# Mutations in a nanobody against a DUF1858 domain-containing protein

The nanobody covers a mostly helical patch on a DUF1858 domain-containing protein from Actinomycetota. This surface combines small alanines and larger hydrophobic side chains with charged and polar groups.

Target sequence: MSGAAPGKAAPGEGGRPRVRGSTTIAELLRRHPDGSARRLLAAIGVPCAYCGGAPREPITQAARRHGRDPGAFLRVFQALDEGWPADELIAAAQRKTDKKR

Starting nanobody: QVQLQESGGGLVQAGESLRLSCAASGGTEFIYTMGWFRQAPGKEREFVASINANTGRTYAMDFVKGRFTISRDNSKNTLYLQMNSLKPEDTAVYYCAARILVSSTDTAESYSYWGQGTQVTVSS

Predicted starting complex, target first:
Amino acid sequence: MSGAAPGKAAPGEGGRPRVRGSTTIAELLRRHPDGSARRLLAAIGVPCAYCGGAPREPITQAARRHGRDPGAFLRVFQALDEGWPADELIAAAQRKTDKKR
Amino acid sequence: QVQLQESGGGLVQAGESLRLSCAASGGTEFIYTMGWFRQAPGKEREFVASINANTGRTYAMDFVKGRFTISRDNSKNTLYLQMNSLKPEDTAVYYCAARILVSSTDTAESYSYWGQGTQVTVSS
């Protein structure tokens, strides 16, 4: 399945493009108009990610800005396409990455 | 930040029912799990039941299973505990609790926010 890059998949066709590290917070919010992406941002403890002036910020950059593992952010938002993510994925996205240096 | 206020406790006869309420305010959109604990005199605080605020999935301890039902009204940020077929052994102070972080256990230490408690007394 192709990435979330614009123009690769037509709306309403089978299988939408998978969330990528380059997918922006604004794209996640639009992807989930039922509010589940906003709820997931709150659940992983990054409530300001959707309140800031960075709606074009990729999810991997948002993870780094909040001291989190970018891979964990990617996995938890990829899982959201199929329903509310498992608790272990959310817990991984909540964990701060400390002791890097 | 999150503030919790319990209500609905009181004195009832064995076999009767009570419904406890817990109003949540302040940062309630970040609540991941809410739960009920109880503490009888001279005993440690014990977990009763919890609900995942995102999925609505519930878990209750075996000693109350089938008698107590936890539920949450997301639109009012209110947690409930419906307590049926009450026994004198259910006499305790009941506490509402909330956490914003995921935990695999429902120990008191996994909950960050607490109400002041409401007394339930069940006479025989």

Nothing here is measured in a laboratory: every structure and outcome is computed. Numbering is sequential along each chain and follows no antibody scheme. Each step mutates the running best, initially the starting nanobody, in its binding loops (CDR1, CDR2 and CDR3).

The starting model has CDR1 against target R39, A42, A43, P47, D87 and I90. CDR2 meets target R39 and W84, while CDR3 lies along target D87, I90, A91 and Q94.

## Step 1: N54H, I100P and L101F

This variant is predicted to bind far more weakly than the running best. Beforehand, binder N54 hydrogen-bonds to target R39 and rests on target W84, while the I100 backbone and L101 both engage target Q94. The variant cannot be placed reliably, and the loss cannot be assigned to one mutation.

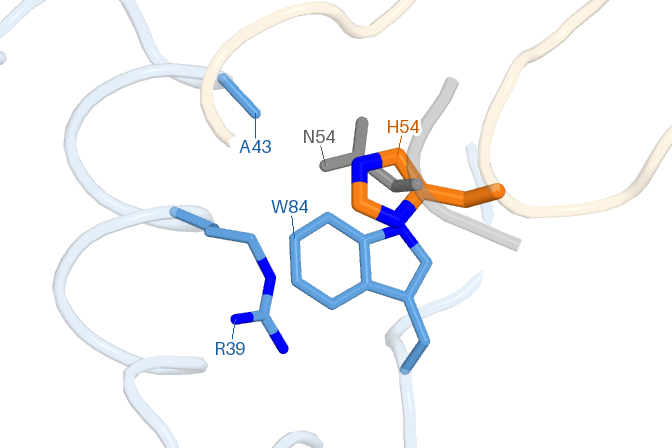
N54H near target R39, A43 and W84, with the old side chain gray, the new one orange and target residues blue. Each close-up shows one of several predicted models, with close polar atoms joined by dashes; the discussion ignores those that don't recur across predictions.

## Step 2: L101Y

Set against the running best, L101Y shows inferior predicted binding. In CDR3, L101 lies against target Q94, but the tyrosine variant has no dependable placement. A rigid ring with a polar tip may fit this spot less well than leucine.

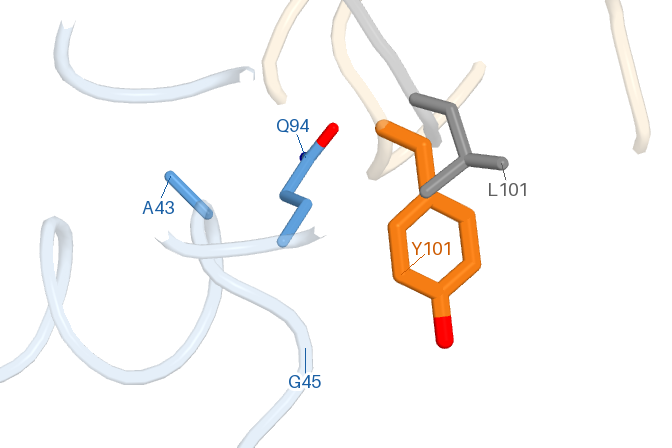
L101Y near target A43, G45 and Q94.

## Step 3: I31A

The predicted affinity of I31A sinks far below that of the running best. In CDR1, I31 only grazes target R39, so its contacts do not explain why the variant's position becomes uncertain. The isoleucine may instead support the shape of the loop.

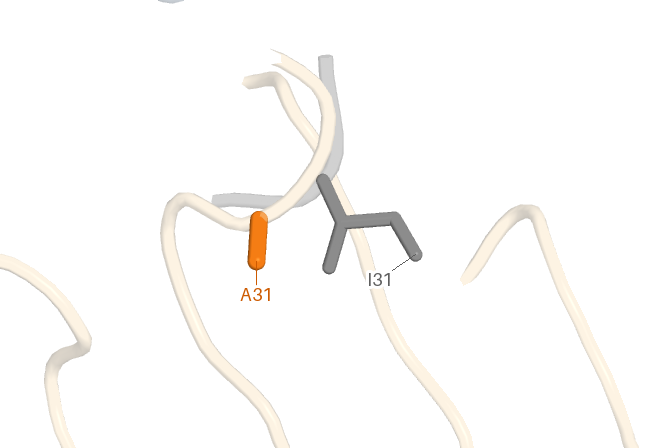
I31A, with no target residue close enough to be drawn.

## Step 4: Y32W

For Y32W, predicted binding is much lower. Binder Y32 sits against target A43, D87 and I90 and hydrogen-bonds to D87, whereas the variant finds no convincing fit. The larger, differently shaped indole probably crowds this site.

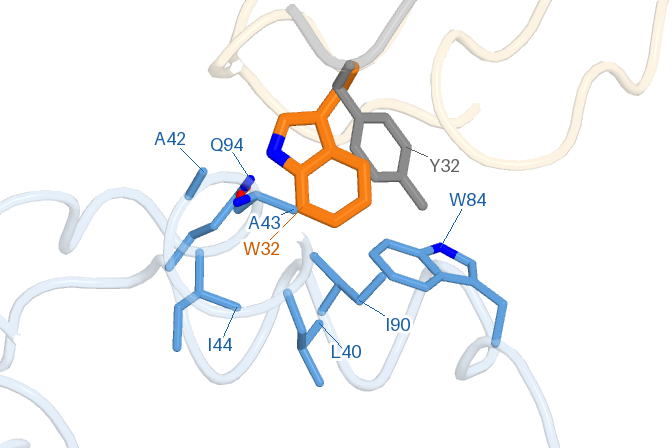
Y32W laid onto the earlier pose, near target A43, W84, I90 and Q94.

## Step 5: F30I and N52K

Carrying F30I and N52K, the modelled complex appears far less stable than the running best. Binder F30 covers target A42 and P47, and N52 in CDR2 brushes target D87. The variant's contacts are unresolved. Losing the flat ring or adding a long, charged lysine could each be responsible.

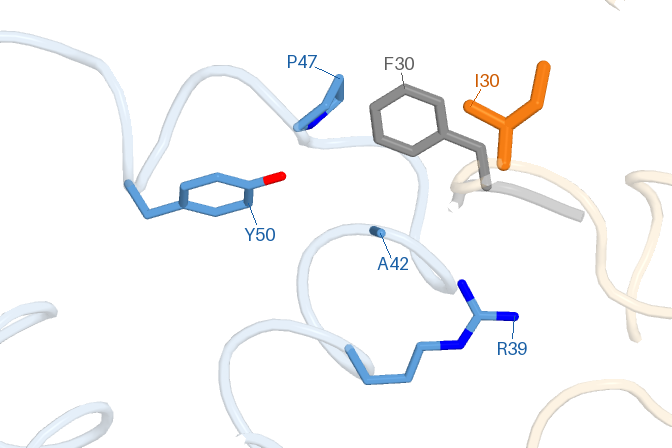
F30I laid onto the earlier pose, near target R39, A42, P47 and Y50.

## Step 6: N54R

The predicted interaction suffers badly with N54R. Binder N54 hydrogen-bonds to target R39 and leans on target W84, and no reliable arrangement replaces these contacts. A short, neutral amide plausibly suits this position, while arginine brings extra length and a positive charge beside the target's own.

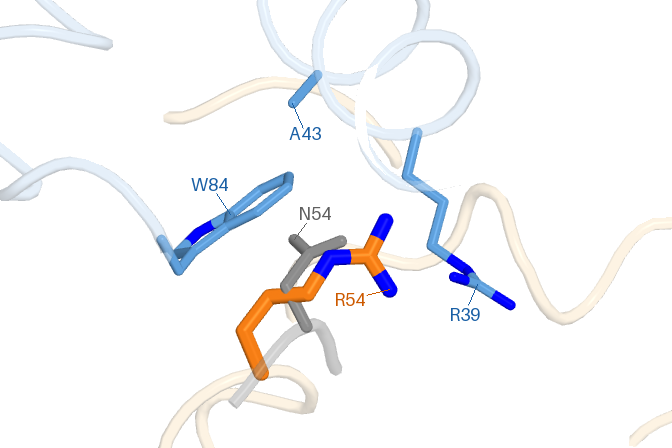
N54R near target R39, A43 and W84.

## Step 7: Y32L and T55E

Compared with the running best, this variant is expected to bind far more weakly. Leucine cannot make the hydrogen bond from binder Y32 to target D87, and glutamate puts a charge where T55 in CDR2 meets target W84. The variant's placement is uncertain, and the two effects cannot be separated.

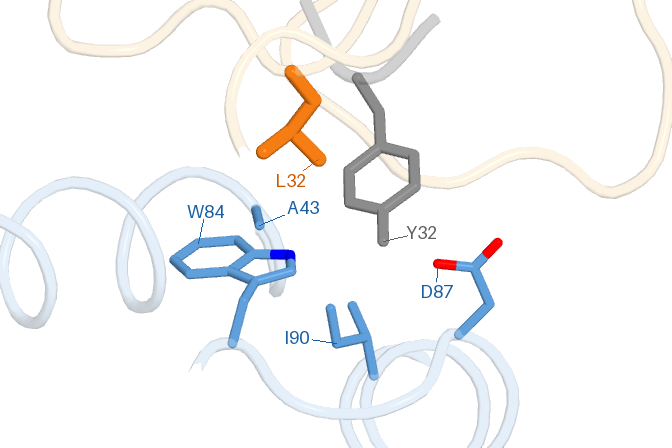
Y32L near target A43, W84, D87 and I90.

## Step 8: T28V and I100T

Set against the running best, this variant shows superior predicted binding, and both mutations are carried forward. In CDR1, T28 skims target R39, whereas V28 makes no lasting contact. In CDR3, T100 keeps the backbone hydrogen bond that I100 makes to target Q94. These contacts do not explain the gain, and neither mutation can be credited alone.

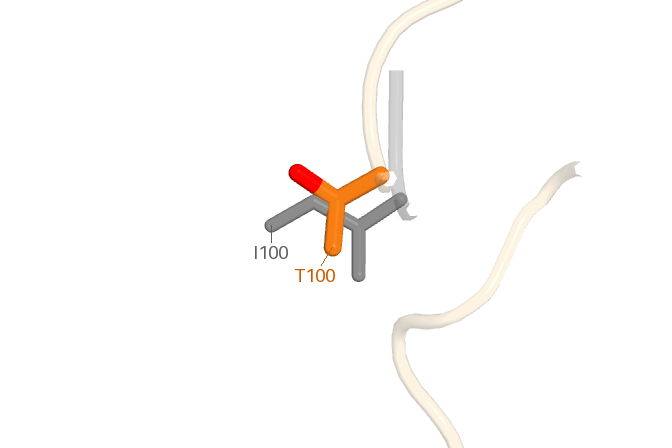
I100T, with no target residue close enough to be drawn.

## Step 9: V28T, L101Y and V102F

Predicted affinity falls far below that of the running best. Binder V102 sits against target D87, I90 and A91, with a backbone hydrogen bond to target Q94, which L101 also touches. V28 has no regular partner. The variant cannot be positioned with confidence, but since L101Y is unfavorable alone, this says little about phenylalanine at 102.

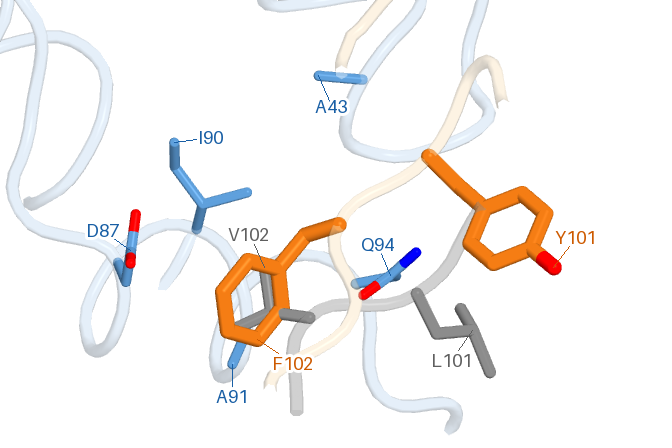
V102F and L101Y near target A43, D87, I90, A91 and Q94.

## Step 10: E29D, T55Y and L101Y

For this combination, predicted binding is much lower. In the running best, binder E29 lies against target A42, T55 against target W84 and L101 against target Q94. Shortening the first and adding rings at the others leaves no trustworthy complex. L101Y again confounds the other mutations.

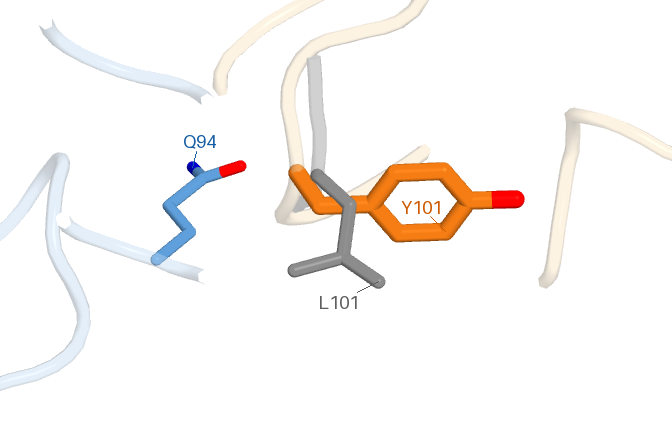
L101Y laid onto the earlier pose, near target Q94.

## Step 11: F30Y, N52S and T100P

With these mutations, the modelled complex appears far less stable. Tyrosine adds a hydroxyl where binder F30 meets nonpolar target A42 and P47, and serine shortens N52 at the fringe of target D87. Proline constrains the backbone through which T100 bonds to target Q94. Any of these could contribute, as the new contacts are unresolved.

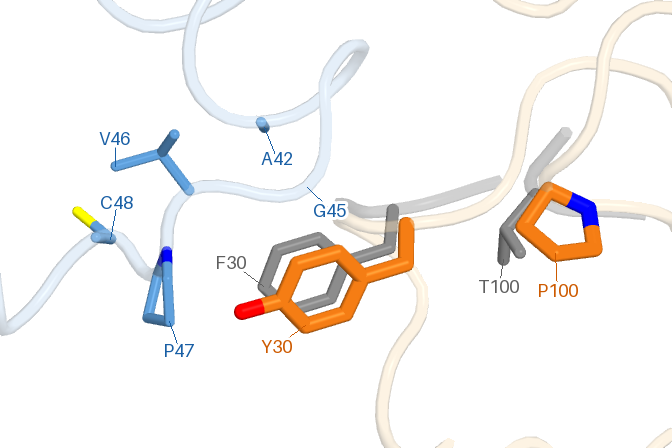
F30Y and T100P laid onto the earlier pose, near target A42, G45, V46, P47 and C48.

## Step 12: Y32I and L101Y

The predicted interaction suffers with this pair. Binder I32 keeps the contact with target A43 but loses those with target D87 and I90, including the hydrogen bond. Y101 only skims target Q94, where leucine rests against it. The interface thins at both sites, though L101Y alone could account for the decline.

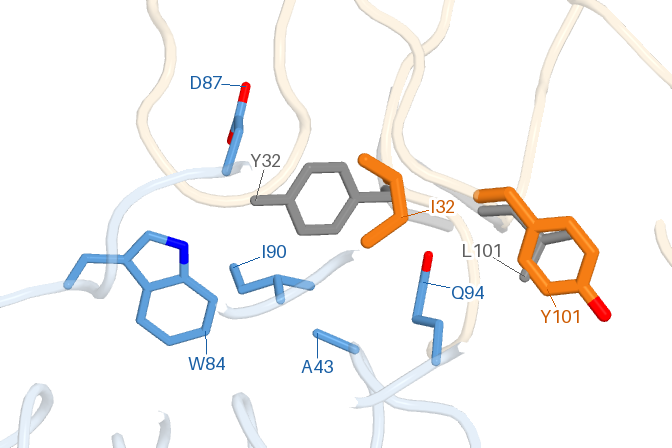
Y32I and L101Y near target A43, W84, D87, I90 and Q94.

## Step 13: F30G, T100A and L101S

Relative to the running best, this variant is predicted to bind far more weakly. The mutations strip away the binder's ring over target A42 and P47 and trim both T100 and L101 by target Q94. No clear binding position emerges, perhaps because too much nonpolar surface is removed.

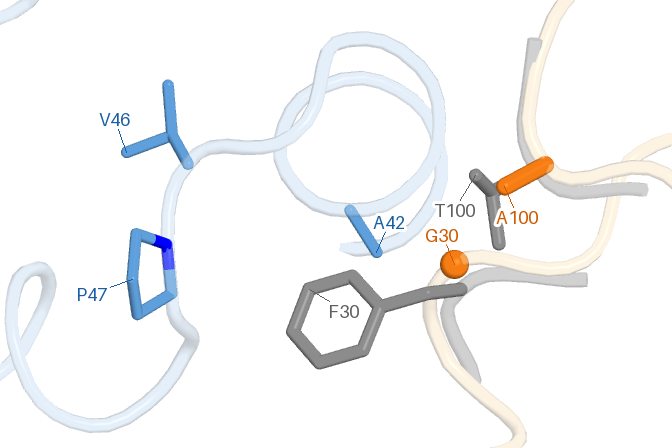
F30G and T100A laid onto the earlier pose, near target A42, V46 and P47.

## Step 14: V102A

Set against the running best, V102A shows superior predicted binding and is carried forward. The binder shifts: residue 102 leaves target D87, I90 and A91 to rest on target A43, where the two backbones now hydrogen-bond. Its backbone bond to target Q94 persists. Binder F30 trades target P47 for R38 and R39, while Y32 gives up target D87, hydrogen bond included, and gains W84.

The benefit probably comes from this new seating and backbone pairing, and need not imply a preference for a small side chain.

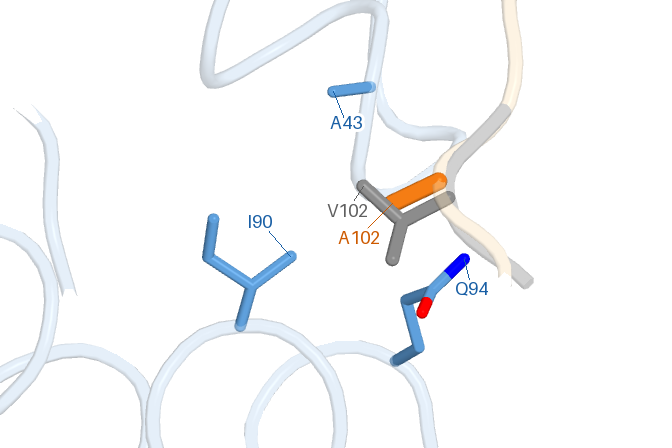
V102A near target A43, I90 and Q94, with the old binder laid onto the new pose.

## Step 15: F30Q, T55F and R57Y

Predicted affinity drops far below that of the running best. Polar glutamine replaces the binder's ring against target R38, R39 and A42, and phenylalanine adds bulk at 55 beside target W84. Tyrosine cannot form the salt bridge that R57 in CDR2 makes with target D87. The variant's placement is unreliable, and no single cause is isolated.

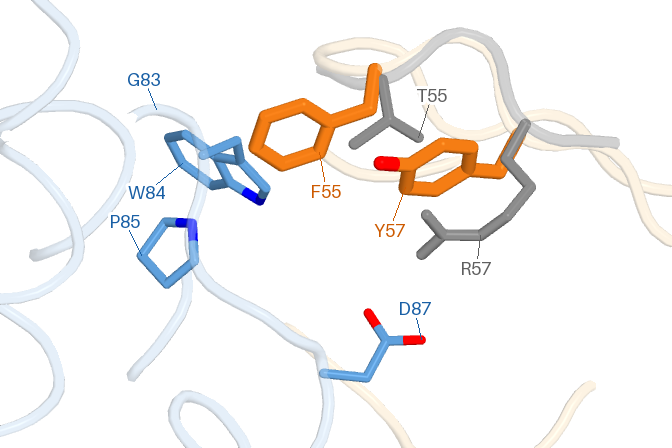
R57Y and T55F laid onto the earlier pose, near target G83, W84, P85 and D87.

## Step 16: L101Y

For L101Y in the shifted binder, predicted binding is much lower. L101 now lies lightly against target A42, A43, I44, G45 and Q94, and the tyrosine variant has no settled position. A ring here may disturb the backbone bonds of neighboring binder A102.

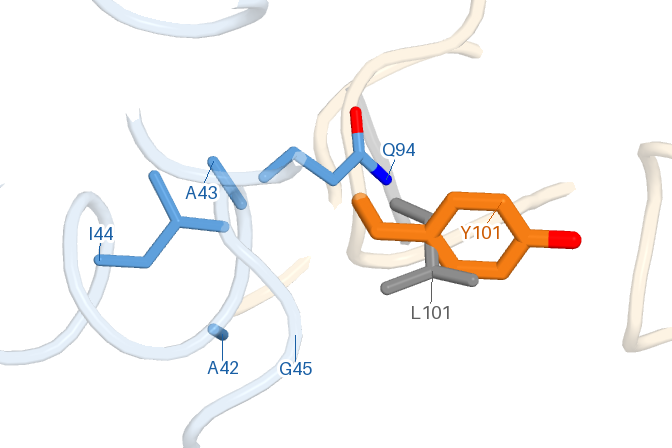
L101Y near target A42, A43, I44, G45 and Q94.

## Step 17: Y32G, R57K and L101T

Carrying these mutations, the modelled complex appears far less stable than the running best. Glycine removes the binder side chain covering target A43, W84 and I90. Lysine keeps the charge of R57 but alters its reach toward target D87, and threonine shortens L101 near target G45. Lost nonpolar contact is a plausible cause, although the variant's contacts cannot be established.

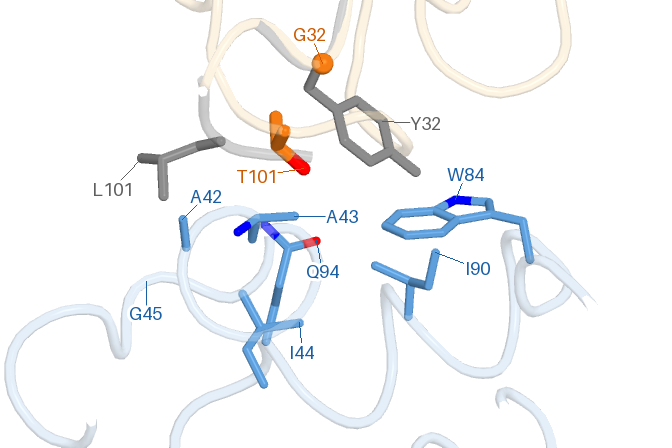
L101T and Y32G laid onto the earlier pose, near target A43, G45, W84, I90 and Q94.

## Step 18: N54M and A102T

The predicted interaction suffers heavily with this pair. Methionine lacks the amide of binder N54, which hydrogen-bonds to target R39 beside W84. Threonine adds a polar branch where A102 bonds through its backbone to target A43 and Q94. Either could explain why no dependable complex results.

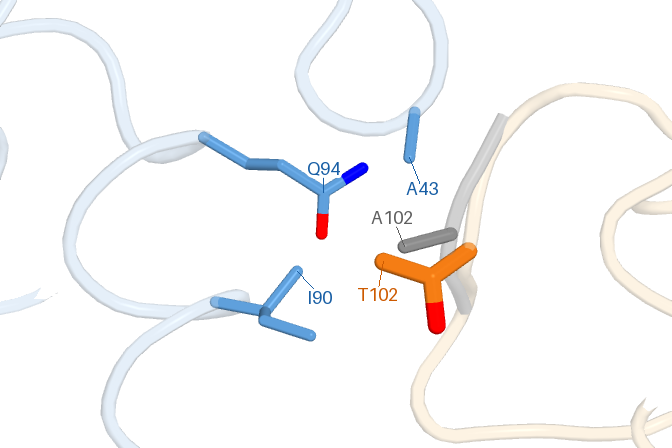
A102T laid onto the earlier pose, near target A43, I90 and Q94.

## Step 19: V28T, Y32I and A102F

Compared with the running best, this variant is predicted to bind more tightly, and all three mutations are kept. Binder F102 retains the contact with target A43 and the backbone bonds to A43 and Q94, while extending across target D87, I90, A91 and Q94. I32 stays on target A43 and W84 and exchanges I90 for R39. Residue 28 still has no regular partner. Binder E29 regains a backbone hydrogen bond to target R39, and R57 loses its salt bridge to target D87.

The smaller residue at 32 may make room for the ring at 102, though no variant isolates either contribution. Both residues appear in unfavorable variants in steps 9 and 12, each time with L101Y.

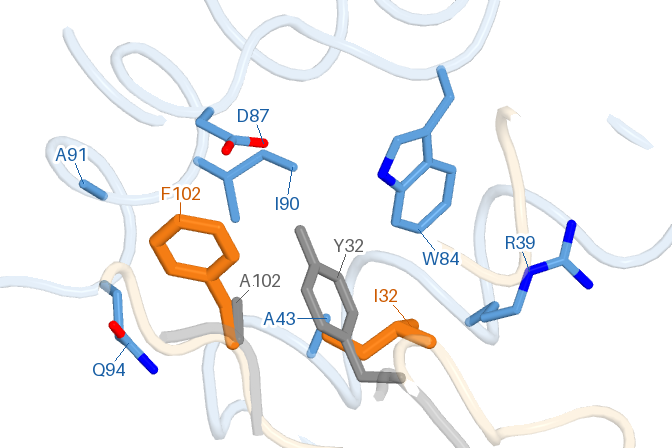
A102F and Y32I near target R39, A43, W84, D87, I90, A91 and Q94.

## Final design

The step 19 variant is the overall best. It differs from the start by Y32I, I100T and V102F, has a confidently modelled interface and is predicted to bind far better.

Final nanobody: QVQLQESGGGLVQAGESLRLSCAASGGTEFIITMGWFRQAPGKEREFVASINANTGRTYAMDFVKGRFTISRDNSKNTLYLQMNSLKPEDTAVYYCAARTLFSSTDTAESYSYWGQGTQVTVSS

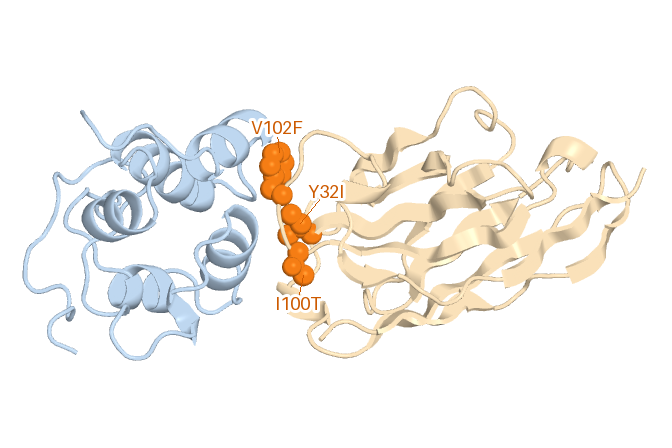
The whole final complex, with the target pale blue, the binder pale orange and side chains that differ from the start as orange spheres.

## What the target wants from a binder

The predictions favor nonpolar cover of the target's helical patch, held in place by backbone hydrogen bonds. Binder position 102 is central: its backbone pairs with target A43 and bonds to Q94, while a phenylalanine there spans target A43, D87, I90, A91 and Q94. Alongside that ring, the favored design has a compact hydrophobic isoleucine at 32, against target R39, A43 and W84.

Elsewhere in the binder, the predictions favor keeping aromatic F30 against target R38, A42 and Y50, and the E29 backbone within reach of target R39. In CDR2 they favor short, neutral side chains, with N54 bonding to target R39 and both N54 and T55 resting on target W84. Neither the hydrogen bond from binder 32 nor the salt bridge from binder 57 to target D87 appears essential.

The clearest changes to avoid are those disfavored alone: tyrosine at 101, tryptophan at 32, arginine at 54 and alanine at 31. Proline at 100 and replacements at 30 or 55 are disfavored only in combinations, so the case against them is weaker.